# Side-chain replacements in a minibinder against a pentapeptide repeat-containing protein

The target is a pentapeptide repeat-containing protein.

Target sequence: MNSILPINRPLADPSDLNALAFENVDIILYELFAAASRQGQGLIQGRAFTGCRFQGPAIILASSGVTFTDTNFGDSRGGIKNLLMRPLGDKAVGTIPMRDCQFIGCEFYGVGFTGPDEFLDQVSTLTNTPKA

Starting binder sequence: PDKAERLLDEYLEYYGVNPEKENELKLLNILHSFVFYAFVEKGFSADEIISALEKKFGKDSKIFKQVKSFFEKMKDYDIFFIKYLN

A model of the two together, with the target as the first chain:
């Protein structure tokens, strides 16, 4: 598997994947979800991420209370829609569900996103790179 | 038809993906999600999942090799990973 994160710009590893707040750490999404699962949880809930970088591959289900501020969604290769998944039904299977999570100044690498139509429509109008 | 092959076709249809025409990045993300779903949620064996992918995409295809490599790493994850999708 090819590395998704920049080789020459690592952050620290998180000290506790079950913490409520994370600052300036690199996080592998499936490891974060596995840690929550070991605590008997079927989702990632109530977490604040500031300046973090997230490594996929994974699809995030952005449920209620999930916000993104100053966040880079990663390389979309021709448009943000390549990162968005729209199930034809009302269930988003095969995902890492998140609720009540804030992402401030974060970056995503190799991560897809799904959620309510309102979320997908809103994100589809954004660029996933800084302005310029 | 094989149950894993049927699940793969249904999964692609559920996300509105035509594997012959879709953007490569989007297809790869969907297939990573599929192996997670099939293995962890639906309880298919690794051999069944790999066989379905190989039949669909071909043994020598880039997409098959990438997804197989990811799957070999992913199958070490905790089986409680997807509790509420049931």
């Amino acid at each position: 598997m090819n590395s998704i994160l920049p080789i020459n710009r690592p952050l620290a590893d998180p000290s506790d994947l079950n913490a409520l707040a994370f600052e300036n750490v690199d996080i592998i999404l499936y490891e974060l979800f596995a840690a929550a699962s070991r605590q008997g949880q079927g989702l990632i809930q109530g977490r604040a991420f500031t300046g973090c970088r997230f490594q996929g591959p994974a699809i995030i289900l952005a449920s209620s209370g999930v916000t993104f501020t100053d966040t880079n969604f990663g390389d979309s290769r021709g448009g943000i829609k390549n990162l968005l998944m729209r199930p034809l039904g009302d269930k988003a299977v095969g995902t890492i569900p998140m609720r009540d999570c804030q992402f401030i100044g974060c970056e995503f690498y190799g991560v897809g996103f799904t959620g309510p139509d309102e979320f997908l429509d809103q994100v589809s109008t954004l660029t996933n790179t800084p302005k310029a | 038809p094989d149950k894993a092959e049927r699940l793969l076709d249904e999964y692609l249809e559920y996300y509105g993906v035509n594997p012959e025409k879709e953007n490569e990045l989007k297809l790869l993300n969907i297939l990573h999600s599929f192996v997670f779903y099939a293995f962890v949620e639906k309880g298919f064996s690794a051999d069944e999942i790999i066989s379905a992918l190989e039949k669909k995409f071909g043994k020598d295809s880039k997409i098959f090799k990438q997804v197989k490599s990811f799957f070999e790493k992913m199958k070490d994850y905790d089986i409680f990973f997807i509790k509420y999708l049931n």

All structures here are computed, and every effect on binding is a prediction drawn from them, not a measurement.

## Y14L/E24N

What does Y14L/E24N do to the starting binder, the initial template?

Prediction: The pair is predicted to be damaging. In the template, binder Y14 lies against target P87, G89 and V93 and hydrogen-bonds to that loop's backbone, while binder E24 forms a salt bridge with target R77. The mutant cannot be placed reliably on the target. Leucine may cover the loop less well than a ring, but neither replacement is isolated.

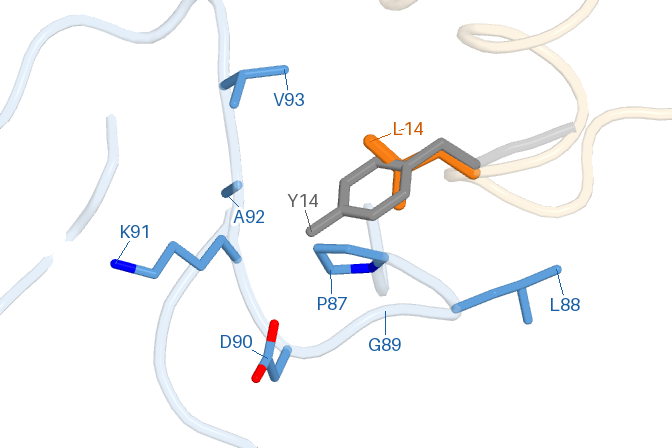
Y14L beside target P87 to V93, with the old side chain gray, the new one orange and target residues blue. In every panel, a dashed line is a polar contact in that particular model; a bond that most other predictions lack is treated as absent in the text.

## K73R

Does it matter which positive residue occupies binder position 73?

Prediction: K73R leaves predicted binding about the same. Lysine rests against target M1, whereas arginine only grazes target N2, I4 and P57, suggesting a peripheral position. The template keeps K73.

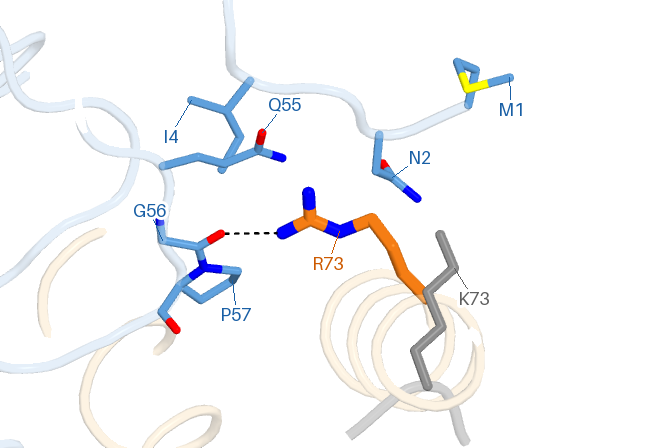
K73R near target M1, N2, I4 and P57.

## Y15F

What follows when Y15F removes a hydroxyl from the binder's first helix?

Prediction: The predicted effect is negative, so Y15 stays. This tyrosine contacts target M85 and P87 and hydrogen-bonds to the V93 backbone. Phenylalanine cannot make that side-chain bond, but without a dependable model of the mutant complex the cause remains uncertain.

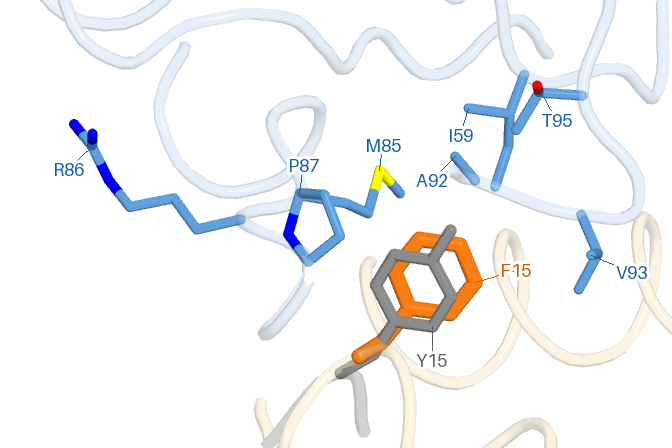
Y15F among target M85, P87 and V93.

## E24Y/F80L

How does the binder fare with E24Y/F80L?

Prediction: This mutant is predicted to be tolerated, and the template is unchanged. Binder Y24 gives up the salt bridge to target R77 and finds no lasting partner. Binder L80 gains a backbone hydrogen bond to target S37, where F80 had no persistent contact. Either the salt bridge is dispensable or the new bond offsets its loss.

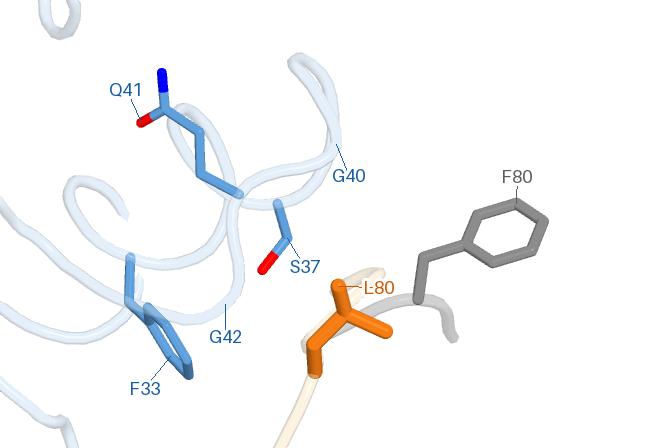
F80L near target F33, S37 and Q41, with the old binder laid onto the new pose.

## I30Y/H32R

What is the effect of I30Y/H32R in the binder's second helix?

Prediction: Predicted binding is weaker, and neither replacement is kept. Binder I30 and H32 sit against target M85 and P57, respectively. The mutant's placement is uncertain; longer, polar side chains may fit these nonpolar partners poorly.

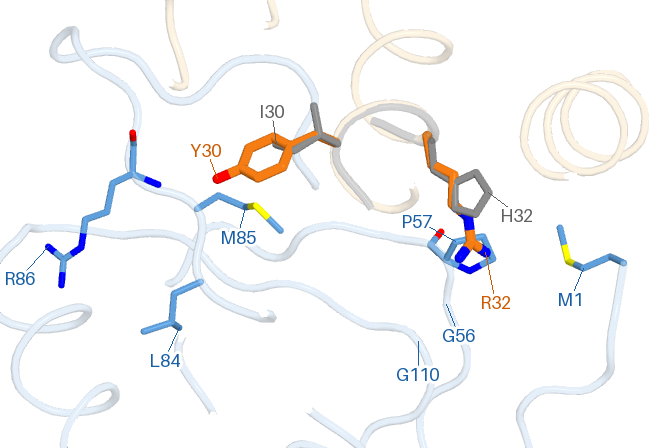
I30Y/H32R near target M85 and P57, with the mutant laid onto the template's pose.

## Y14F/Y15M

What happens when Y14F/Y15M replaces neighboring binder tyrosines?

Prediction: The predicted effect is neutral, and the template retains both tyrosines. Binder F14 loses the hydrogen bond to target K91 but still covers the loop and bonds through its backbone to target L88. Binder M15 keeps only target P87, while binder Y84 gains a hydrogen bond to the target T95 backbone. The position 15 hydroxyl is therefore not always needed, and the contacts do not settle why Y15F fares worse.

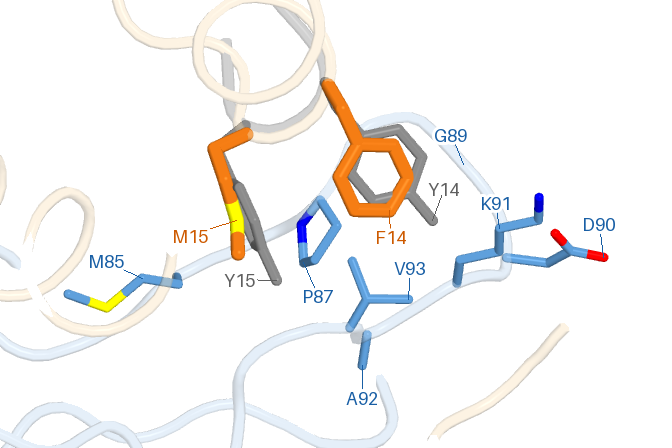
Y14F/Y15M beside target M85, P87, G89, K91 and V93.

## L25H

How does L25H affect the binder?

Prediction: The replacement is predicted to be damaging, so the template stands. Binder L25 nestles against target S76 and L83. Histidine is more polar and rigid and may suit this spot less well, though no trustworthy pose shows its contacts.

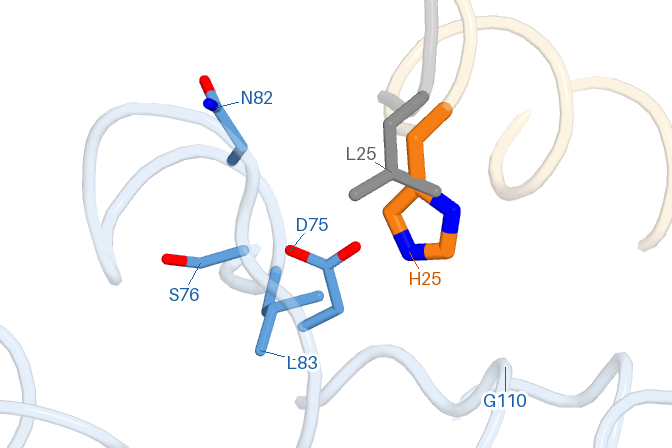
L25H near target D75, S76 and L83, with the mutant laid onto the template's pose.

## F81M

What comes of exchanging a ring for a flexible chain with F81M?

Prediction: Predicted binding is stronger, and F81M enters the template. Binder F81, in the fourth helix, touches target F33, whereas M81 has no consistent partner. Binder F36 now reaches target F33 instead. Removing the ring may let the helices settle differently, an indirect benefit.

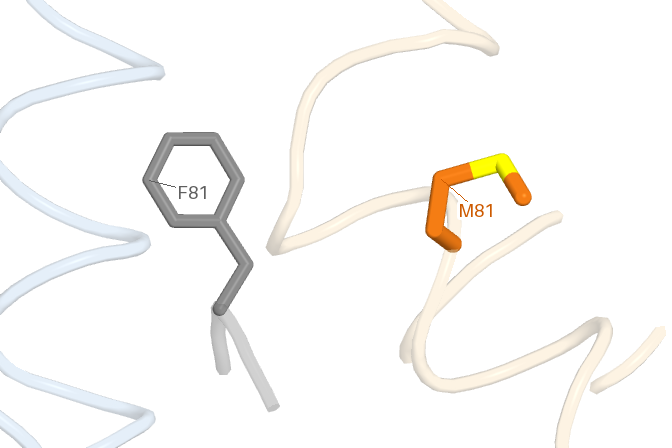
F81M with the old binder laid onto the new pose and no target residue close enough to be drawn.

## D78F

What does D78F, which trades a charge for an aromatic ring, do to this template?

Prediction: The predicted effect is strongly positive, and D78F is carried forward. Binder D78 forms a salt bridge with target R38; F78 instead lies against target Y30. Burying a ring there plausibly outweighs an ion pair that competes with water.

The surroundings shift too. Binder Y77 gains a hydrogen bond to target E31, and binder F80 and M81 meet target R38 and Y30, respectively. Binder I79 leaves target Y30 and A34, and binder S33 loses its bond to the target G94 backbone.

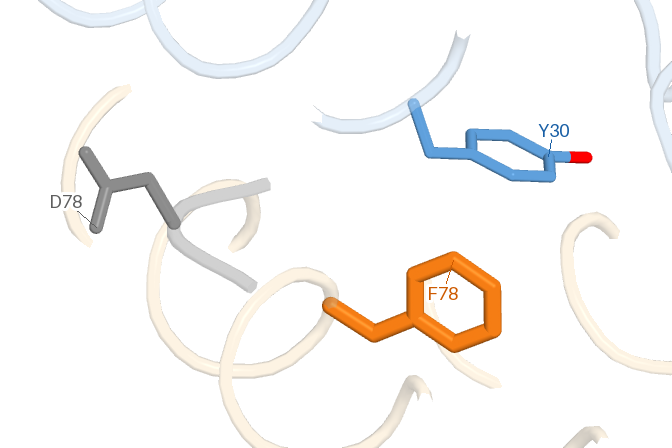
D78F beside target Y30, with the old binder laid onto the new pose.

## L25I/F80E

How does L25I/F80E compare with the template?

Prediction: The pair is predicted to be advantageous, and both replacements are kept. Like leucine, binder I25 touches target S76 and R77, but it trades target L83 for D75. Binder E80 loses the phenylalanine's contact with target A34, stays against target R38 and adds a salt bridge to it. Binder Y77 reaches target A34, and binder Y14 engages target L88 and G89 further. Charge pairing is a plausible contributor, though neither replacement is tested alone.

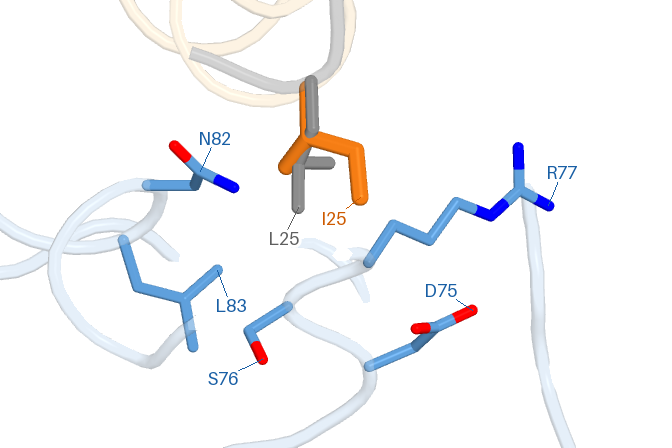
L25I among target D75, S76, R77 and L83.

## D2S/H32A

What results from shortening binder side chains with D2S/H32A?

Prediction: Predicted binding is stronger, making this mutant the template. Binder position 2 has no stable target contact before or after. Binder A32 retains histidine's contact with target P57, which binder L28 and N29 now also reach. N29 leaves target M85 and hydrogen-bonds to the target A58 backbone, while binder Y15 and E41 lose links to target R86 and G94, respectively. Alanine may let the helix approach more closely, although D2S could also contribute.

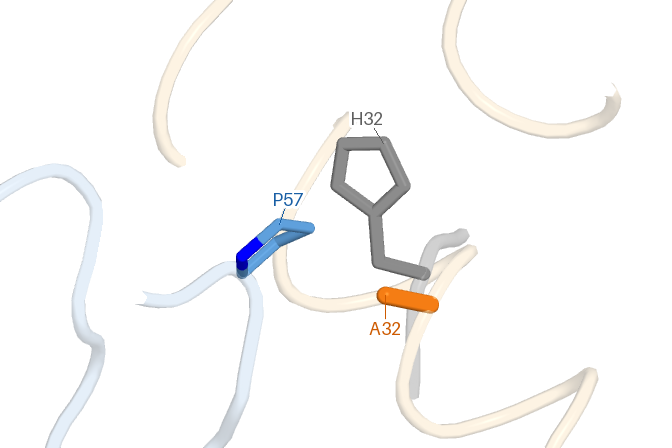
H32A beside target P57.

## I30W/L85M

How does the template respond to I30W/L85M?

Prediction: This mutant is predicted to be severely damaging and is set aside. Binder W30 keeps target M85 and adds I59, but binder N23, I25 and M74 lose target N82, S76 and I28, respectively. Binder L85 rests on target S37, whereas its replacement only brushes target F33, S37 and G42. Bulky tryptophan may displace its neighbors, though the looser contact at binder position 85 could also matter.

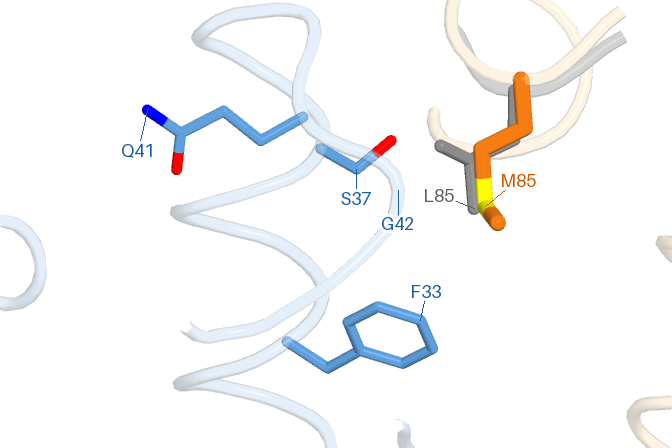
L85M near target F33, S37, Q41 and G42.

## Y11F/S33A

Do the binder hydroxyls removed by Y11F/S33A matter?

Prediction: Their removal is predicted to be tolerated, leaving the template as it is. Binder F11 still touches target V93 without tyrosine's hydrogen bond to its backbone. Binder A33 keeps target I59 and adds G94. Close fit may count for more than polarity here.

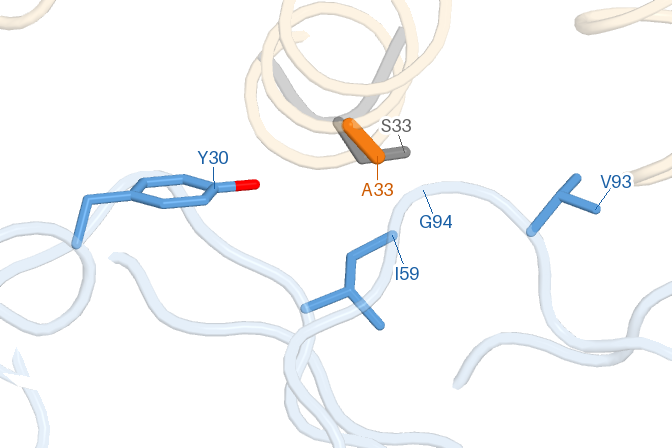
S33A among target Y30, I59, V93 and G94.

## F36Q

What happens when F36Q puts an amide in place of a binder ring?

Prediction: Predicted binding is essentially unchanged, and F36 stays. Its ring contacts target Y30, F33 and G94. Glutamine loses target F33 but hydrogen-bonds to target Y30 and the T95 backbone. Other contacts come and go, including loss of the bond between binder Y77 and target E31, so gains and losses may cancel.

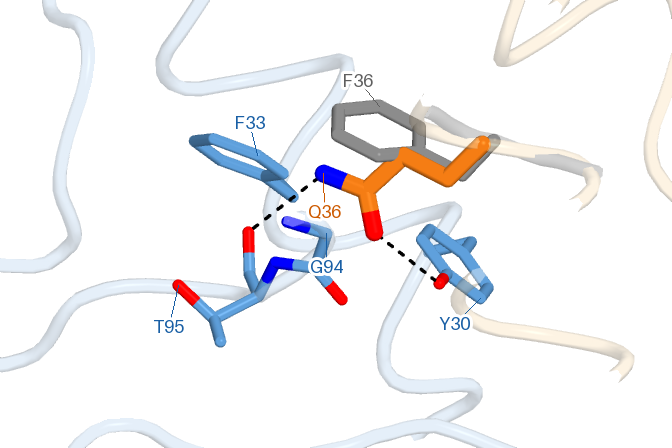
F36Q among target Y30, F33, G94 and T95.

## Y11F/N23P

What does Y11F do alongside N23P, in a binder loop?

Prediction: The predicted effect is neutral, so neither is adopted. Binder F11 again touches target V93 without a hydrogen bond. Binder P23 keeps target N82 but loses asparagine's bond to the target R77 backbone, and binder I25 shifts from target S76 to L83. Neither bond appears essential.

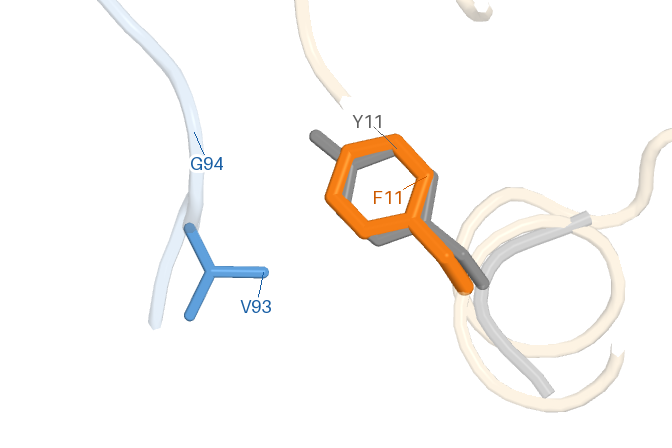
Y11F beside target V93 and G94.

## N23T/E41H

How does the binder fare with N23T/E41H?

Prediction: The pair is predicted to be tolerated, with no change of template. Like proline, binder T23 retains target N82 without bonding to target R77. Binder E41 only skims target G94 and H41 has no regular partner, so little seems at stake there.

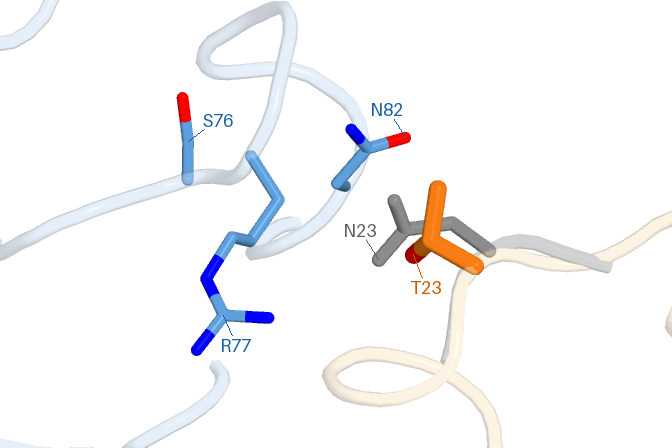
N23T near target S76, R77 and N82.

## D2S/L25I/H32A/D78F/F80E/F81M

The best design overall combines these replacements, and its predicted binding is far stronger than that of the start, with a confidently modeled interface.

Final binder sequence: PSKAERLLDEYLEYYGVNPEKENEIKLLNILASFVFYAFVEKGFSADEIISALEKKFGKDSKIFKQVKSFFEKMKDYFIEMIKYLN

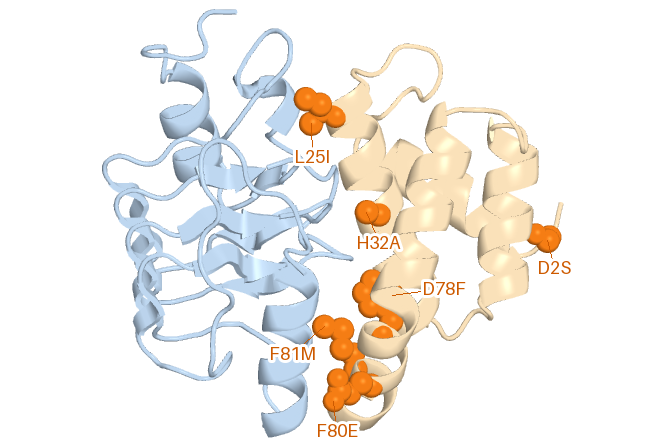
The whole final complex, with the target pale blue, the binder pale orange and side chains that differ from the start as orange spheres.

## What this target wants from a binder

Along the target helix bearing Y30, F33 and R38, the predictions favor an aromatic ring at binder position 78 and methionine at 81, the improvements seen individually. Glutamate at 80, facing target R38, is favored together with isoleucine at 25.

In the binder's second helix, they favor modest nonpolar side chains: I25 by target S76 and R77, I30 against target M85, and A32 against target P57. They disfavor histidine at 25 and, on evidence from paired replacements only, large aromatics at 30, arginine at 32 and methionine at 85.

For the target loop from M85 to V93, the predictions favor keeping binder Y14 and Y15. Y14F/Y15M is tolerated, but Y15F alone and Y14L/E24N are best avoided. Binder positions 11, 23, 33 and 36 also line the interface, yet accept the alternatives tried with little change in predicted binding.